# Mutating a minibinder against a PaRep2b domain-containing protein

The target is a PaRep2b domain-containing protein from Thermoproteaceae, possibly a single domain of it: MARERAQWLKEMLLKEAEVRGKEARERLEQYFREGEMWGSVKPPIEKEVEVGGRRLKVRIEEVEAGVERGGTKEHFVVRARAKASDAEKEAAVKKEVRFYKARDGAAMGYVNIHAGAEGGREADYARTAALLKALGIEKWSRKEKQILLKGGALDALMRLEPVCRALGLCR

The starting design is a 65-residue minibinder: MSKEIDIILDAVDKSPAWRRAFYEVVKSPKGPDSKEVKKLRSKMPLEAQKALLAFSKAVEKLLSQ

Predicted structure:
């Protein structure tokens, strides 16, 4: 049986995690699943999402990612260019998802939403939420001028080949 | 090996890079002393390296019969 070493190592780790508790084992299993999914998705990506009771089709045409130095901070920036549409209209969506490291090492992120965008801040929020869902980000906090992302959002984006490549974590 | 699993879980919770290195070591069909596995493991913090190596050596002992 090829791969016996890898299988036994994985099983031994999971067994020891389970001794710690069911949640520790489940968390480790999730990490193994995430590792299999990193870099598995390439633009263009097309998904249907729901935002505020509206169904939208989001076609993500390009994703670029990299480190940018500017002002007082260094950010890891993920830029996405997409189109969001419903039965009547199509709108371009261009957004930058910006991440920085919090003091505890976890990535924190944000996306700006603009009052000056077409349809105002609420329309800009809806397009941005649609993009985030299409990118695989399910949870966030909304502020007046920003969407705030918790540390797991960058992990979700690692499925995208341009993102994991920019971090040097694809294989 | 309860101490070692705690060290590993703490490390992989903190850093996607350390988590990726961990995943690559676990996935590798090569032994813990191979050049490839040693290089991958070295990307993790030293305590996590030692902890993962302890698991790897336990597996090697099992496989050696």
């Amino acid at each position: 049986m090829a791969r016996e070493r890898a299988q036994w190592l994985k099983e031994m780790l999971l067994k020891e995690a389970e001794v710690r508790g069911k949640e520790a084992r489940e968390r480790l299993e999730q990490y193994f699943r995430e590792g299999e999914m990193w870099g598995s998705v390439k633009p263009p990506i097309e998904k249907e999402v729901e935002v505020g009771g509206r169904r939208l089709k989001v076609r993500i045409e390009e994703v670029e990612a990299g480190v940018e130095r500017g002002g007082t901070k260094e950010h890891f920036v993920v830029r996405a260019r997409a189109k969001a549409s419903d039965a009547e209209k199509e709108a371009a969506v261009k957004k930058e998802v910006r991440f920085y490291k919090a003091r505890d090492g976890a990535a924190m992120g944000y996306v700006n939403i603009h009052a000056g965008a077409e349809g105002g801040r609420e329309a800009d929020y809806a397009r941005t939420a649609a993009l985030l869902k299409a990118l695989g980000i399910e949870k966030w906090s909304r502020k007046e001028k920003q969407i705030l992302l918790k540390g797991g959002a960058l992990d979700a984006l690692m499925r995208l080949e341009p993102v994991c490549r920019a971090l040097g974590l694809c294989r | 090996m309860s101490k070692e699993i705690d060290i590993i879980l703490d490390a992989v919770d903190k850093s996607p890079a350390w988590r990726r290195a961990f995943y690559e070591v676990v996935k590798s069909p090569k032994g813990p002393d191979s050049k490839e596995v040693k290089k991958l493991r070295s990307k993790m913090p030293l305590e996590a390296q030692k902890a993962l190596l302890a698991f790897s050596k336990a597996v090697e002992k099992l496989l050696s019969q």

The site is mostly helical. The binder's fourth helix lies along target Arg5, Trp8 and Met12, its first runs past target Glu16, Arg20 and Arg27, and its second covers target Leu13, Tyr31 and Phe32, reaching toward Trp38 and Asp155. All structures and binding changes here are computed, and none has been checked by measurement.

Each candidate is built on the current lead, initially the starting design, and compared with it. Mutations are always in the binder.

## The fourth helix and the aromatic patch

With Leu63 to Trp, the binder is predicted to bind about as tightly as before. The leucine touches target Arg5, and the indole extends that contact to Glu4 and Trp8. The extra surface brings no evident benefit, so Leu63 stays.

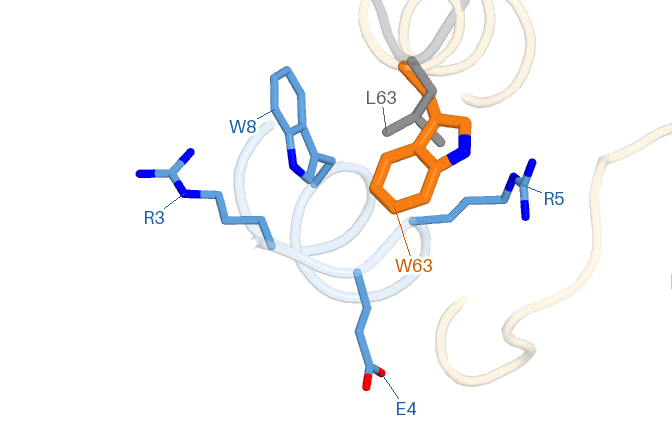
Leu63 to Trp near target Glu4, Arg5 and Trp8, with the old side chain gray, the new one orange and target residues blue. Throughout, dashed lines are the polar contacts of just the one model drawn; the description keeps to bonds found in a majority of the models.

The next candidate combines Val26 to Ile, Gly31 to Phe and Ser56 to Ile, and predicted binding is far weaker. Val26 sits among target Leu9, Lys10, Leu13 and Phe32, while the other two only graze the target. All three replacements add bulk, so crowding is plausible, but the variant cannot be placed reliably and no single mutation can be blamed.

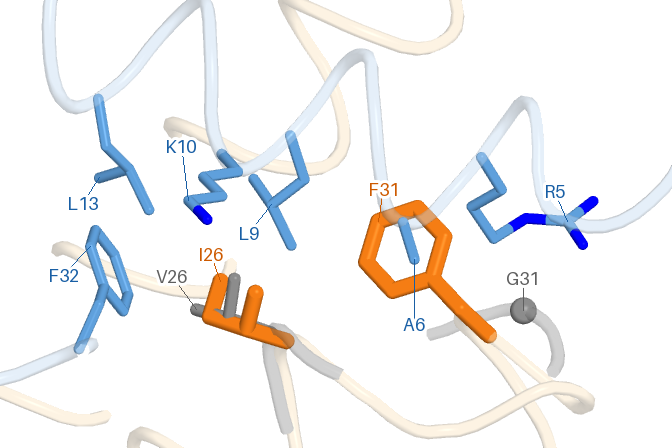
Val26 to Ile and Gly31 to Phe, with the variant laid onto the earlier pose near target Arg5, Leu9, Leu13 and Phe32.

Tyr23 to Phe, in the second helix, gives a binder computed to be about as tight as the current lead. Removing the hydroxyl removes a hydrogen bond to target Glu36. The ring keeps target Phe32 and Gly35 and picks up Tyr31 and Trp38, so the bond seems dispensable or is offset by the new packing. The lead is unchanged.

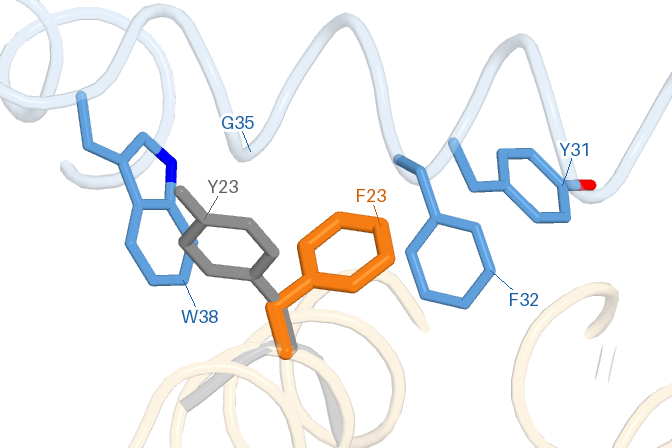
Tyr23 to Phe by target Tyr31, Phe32, Gly35 and Trp38, with the old binder laid onto the new pose.

When Arg20 goes to Met, modelled engagement of the target holds steady. The arginine hydrogen-bonds to the backbone of target Gly35 and Leu169 and leans on Trp38. Methionine gives up those bonds but stays against Trp38 and Leu169 and adds Met158, apparently an even trade. Arg20 is retained.

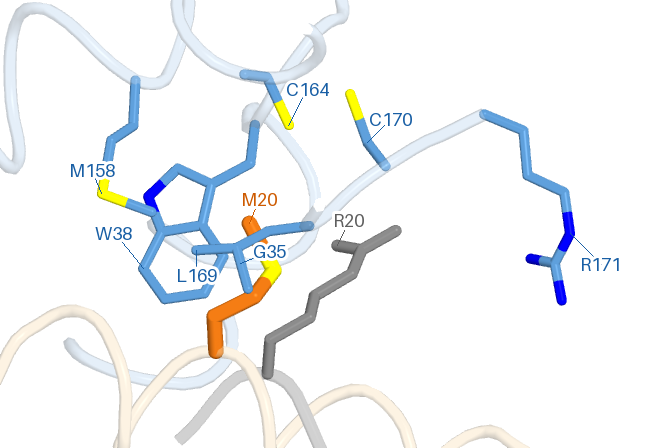
Arg20 to Met among target Gly35, Trp38, Met158 and Leu169.

Arg19 to Gln, Ser28 to Arg and Lys30 to Gln together yield a far looser binder in the prediction, with no dependable docking. Arg19 rests on target Tyr31 and forms salt bridges with Glu34 and Asp155, whereas the two loop residues hardly reach the target. Losing that charge is the natural suspect, though it is not tested alone.

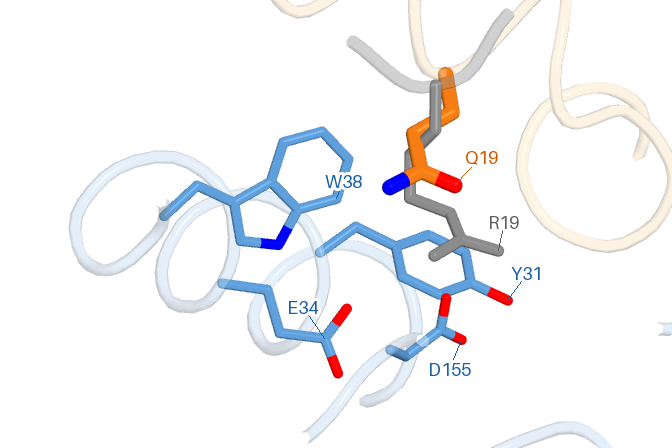
Arg19 to Gln, with the variant laid onto the earlier pose near target Tyr31, Glu34 and Asp155.

## The first helix and the contacts around target Trp8

With Ile5 to Trp, Lys14 to Tyr and Ala17 to Val, the binder is expected to bind far less tightly. Ile5 fits against target Leu13, Glu16, Ala17 and Arg20; the other two positions are peripheral. Tryptophan may be too large for that spot, but without a trustworthy model of the complex this is only an inference.

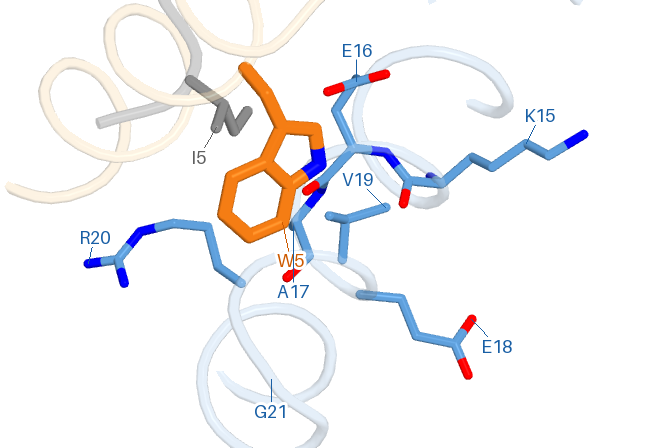
Ile5 to Trp, with the variant laid onto the earlier pose beside target Glu16, Ala17 and Arg20.

Val59 to Thr, in the fourth helix, doesn't move predicted binding appreciably. Threonine has valine's branched shape with a hydroxyl in place of a methyl. It keeps target Trp8 and Leu9 and lets go of Met12, a contact that seems to matter little. The lead stays as it is.

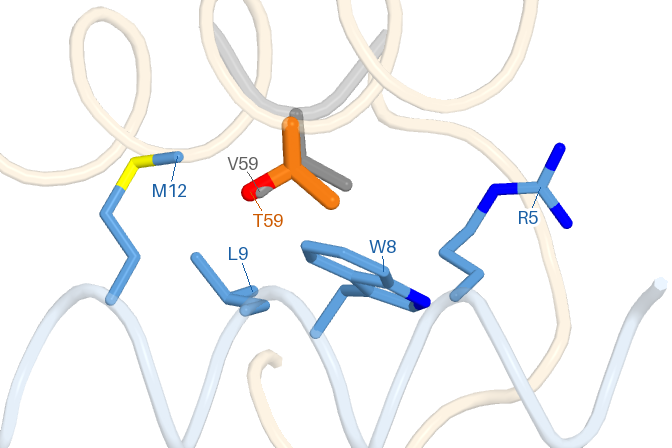
Val59 to Thr beside target Trp8, Leu9 and Met12.

One turn along, Leu62 to Val is modelled to bind about as well as the current lead. Both side chains touch target Trp8, and binder Leu63 gains a contact with target Glu4. A shorter hydrophobic group apparently suffices, but it does not displace the lead.

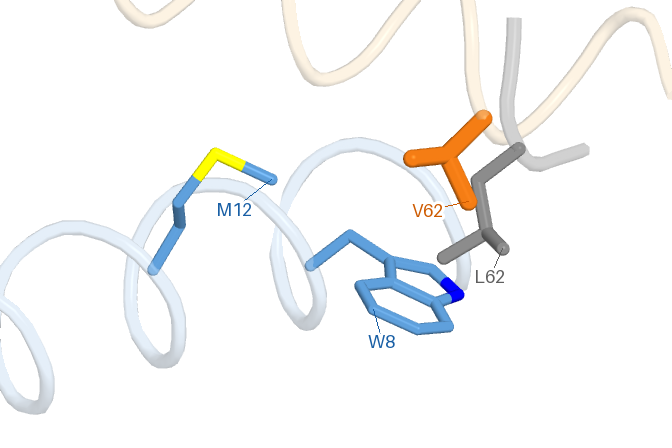
Leu62 to Val near target Trp8 and Met12.

For Asp6 to Phe, in the first helix, computed engagement is essentially unchanged. The aspartate forms a salt bridge with target Arg20, and the phenyl ring lies against that same residue. Aromatic rings pair well with arginine, which may make up for the lost charge. Asp6 remains.

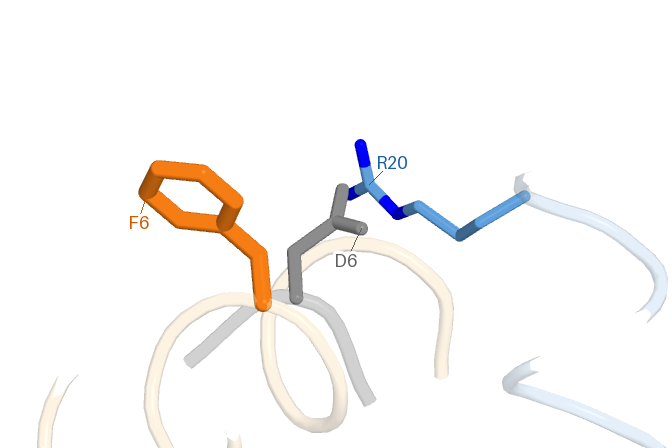
Asp6 to Phe next to target Arg20.

Glu60 to Arg yields a binder predicted to be equivalent to the current lead. The reversal breaks a salt bridge with target Arg5, and the backbone hydrogen bond from binder Pro29 to Arg5 goes too. These polar contacts at the edge of the site seem to contribute little. Glu60 is kept.

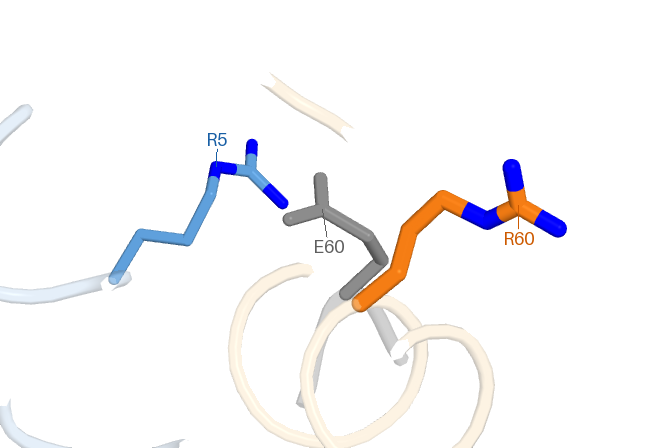
Glu60 to Arg near target Arg5.

## The second helix, from target Tyr31 to Asp155

With Tyr23 to Leu, the binder is predicted to bind more tightly, and this becomes the current lead. Leucine drops target Gly35 and Glu36 and nestles among Tyr31, Phe32 and Trp38. Its neighbours adjust: binder Glu24 reaches target Trp38 and Leu169, while binder Arg19 loses its bridge to target Asp155. Phenylalanine meets the same aromatics without a gain, so leucine's smaller size or shape probably lets the helix seat better.

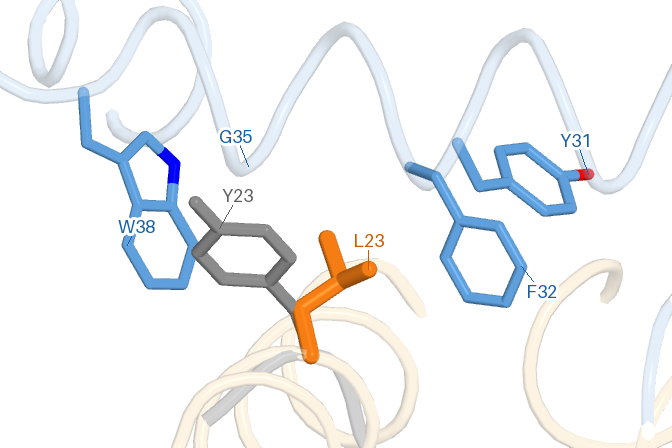
Tyr23 to Leu among target Tyr31, Phe32 and Trp38, with the old binder laid onto the new pose.

Pro16 to Arg, near the start of that helix, severely impairs predicted binding and is not adopted. The proline touches target Gly152, and the arginine variant has no reliable placement. Proline often suits the first turn of a helix, but the contacts do not explain so large a drop.

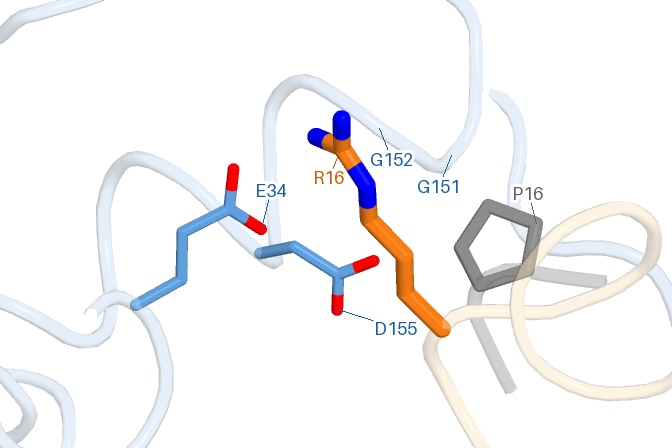
Pro16 to Arg near target Glu34, Gly151, Gly152 and Asp155.

Glu24 to Gln makes a tighter binder than the current lead in the computation, and it is carried forward. Glutamine keeps the contacts with target Trp38 and Leu169 and adds a hydrogen bond to the backbone of Gly168. A neutral amide can donate to a carbonyl, as a carboxylate cannot, and is probably easier to bury beside these nonpolar residues.

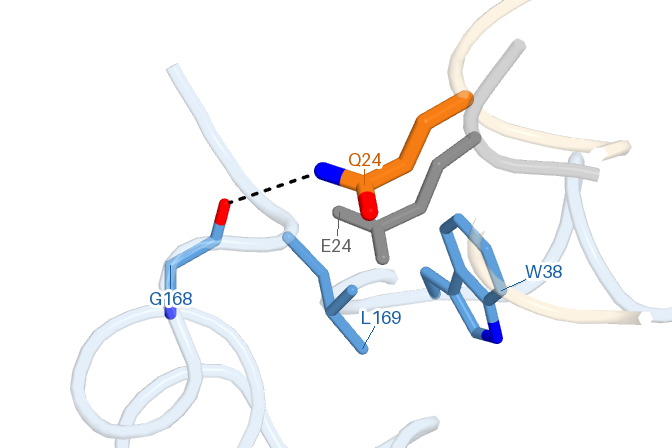
Glu24 to Gln beside target Trp38, Gly168 and Leu169.

When Ile5 to Leu, Val12 to Leu and Leu23 to Trp come together, modelled engagement wanes. Leu5 exchanges target Leu13 for Arg20, and Leu12 stays on target Tyr31. Trp23 leaves Tyr31 and takes a hydrogen bond to the target's Gly35 backbone, while binder Lys27 loses its own bond there and Gln24 comes off target Trp38. The indole may be pushing its neighbours away, though its effect is not isolated. Leu23 stays, along with Ile5 and Val12.

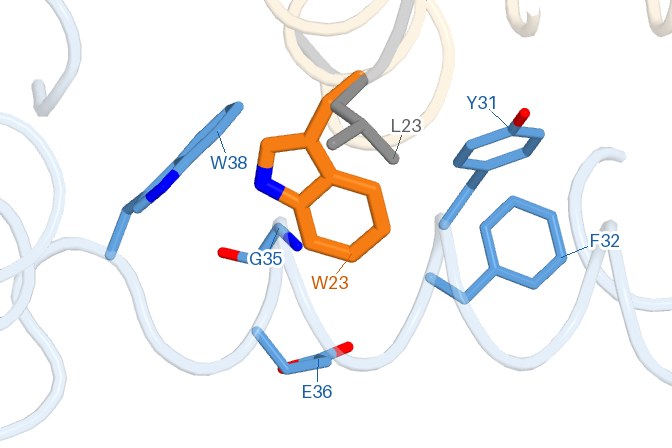
Leu23 to Trp among target Tyr31, Phe32, Gly35, Glu36 and Trp38.

## The flanks of the interface

Pro16 to Arg, Val59 to Ala and Leu62 to Val, applied together, yield a tighter predicted binder, and all three enter the current lead. Arg16 lies over target Gly151 and Gly152 and forms a salt bridge with Asp155. Ala59 keeps target Trp8 and Leu9 but releases Arg5 and Met12, and Val62 still touches Trp8.

The new bridge is an appealing explanation, yet Arg16 alone fared badly before Gln24 was present. It may depend on that residue or on the trimmed fourth helix, and we cannot divide the credit.

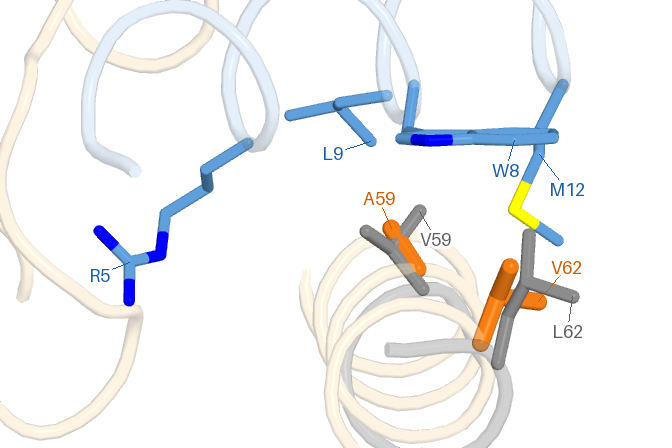
Val59 to Ala and Leu62 to Val beside target Arg5, Trp8, Leu9 and Met12.

With Arg20 to Gln, the binder is expected to bind less tightly, so the arginine stays. In this lead Arg20 also forms a salt bridge with target Asp155. Glutamine keeps target Trp38 and Met158 and adds Leu169, but the bridge is lost and binder Arg16 slips off target Gly152. Methionine was tolerated before this bridge existed, so either the charge now matters or glutamine is a poorer partner for the nonpolar surface.

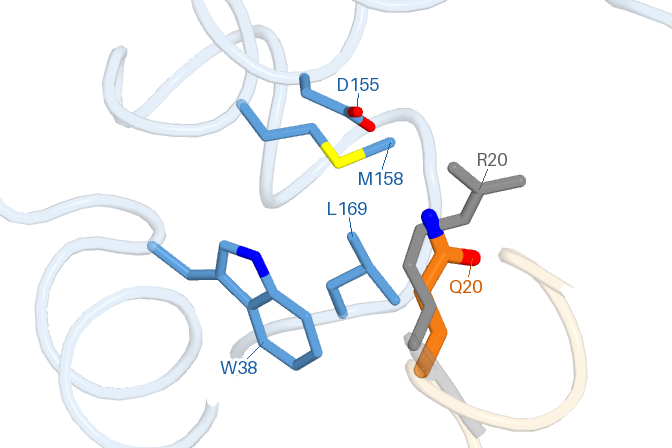
Arg20 to Gln among target Trp38, Asp155, Met158 and Leu169.

Ile5 to Val leaves predicted binding about where it is. The shorter side chain keeps target Glu16 and Ala17 and trades Leu13 for Arg20. The position seems able to spare a carbon, and the lead retains Ile5.

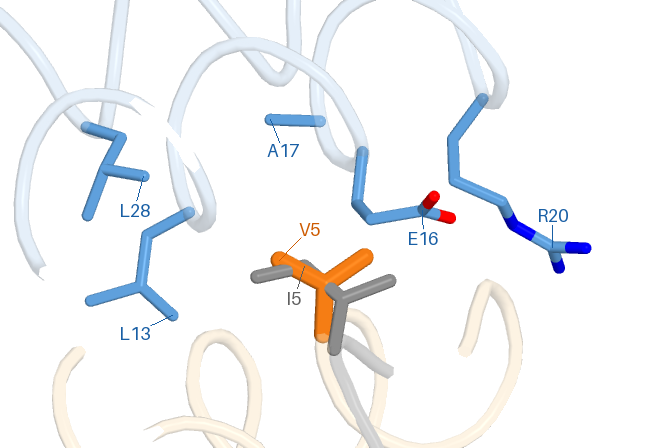
Ile5 to Val near target Leu13, Glu16, Ala17 and Arg20.

Met1 to Tyr, Lys30 to Trp and Leu62's replacement, Val62, to Met give a binder modelled as looser than the current lead. Tyr1 still touches target Glu16 but lacks the backbone hydrogen bond that Met1 makes to it. Trp30, like the lysine, scarcely reaches target Arg5, and Met62 stays on target Trp8. The lost bond may contribute, but the contacts leave the cause open. None of the three is kept.

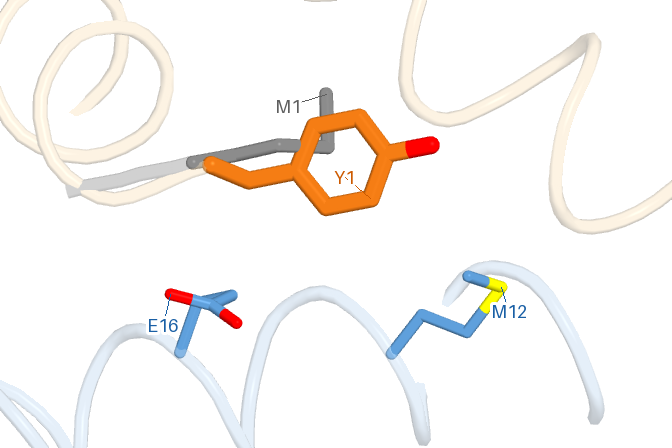
Met1 to Tyr near target Met12 and Glu16.

## What the target wants

The best design overall carries Pro16 to Arg, Tyr23 to Leu, Glu24 to Gln, Val59 to Ala and Leu62 to Val: MSKEIDIILDAVDKSRAWRRAFLQVVKSPKGPDSKEVKKLRSKMPLEAQKALLAFSKAAEKVLSQ

It is predicted to bind far better than the starting design, with a confidently modelled interface.

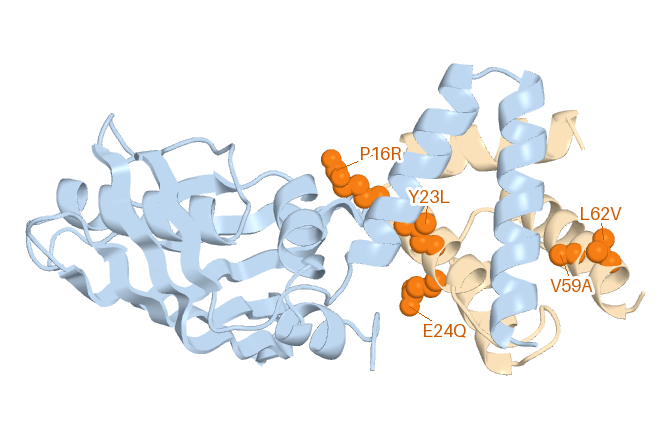
The whole final complex, with the target pale blue, the binder pale orange and side chains that differ from the start as orange spheres.

The predictions favor a compact hydrophobic residue at binder position 23, where leucine fits among target Tyr31, Phe32 and Trp38 and no aromatic tried brings a gain. At 24 they favor a neutral amide over an acid, although the bond to target Gly168 is absent from the final model. They also favor positive charge facing target Glu34 and Asp155, supplied by binder Arg19, Arg20 and Arg16, the last supported only in combination with other mutations.

Binder Leu9, Phe22 and Phe55, never mutated here, cover the nonpolar surface formed by target Met12, Leu13, Leu28 and Phe32. Modest branched side chains serve at binder positions 5 and 26, and small ones suffice at 59 and 62. The salt bridges from binder Asp6 and Glu60 each look expendable.

The predictions argue against glutamine at binder position 20 once Arg20 pairs with target Asp155. Less certainly, since these mutations came in groups, they discourage removing the charge at 19 or adding bulk at 5, 23 and 26.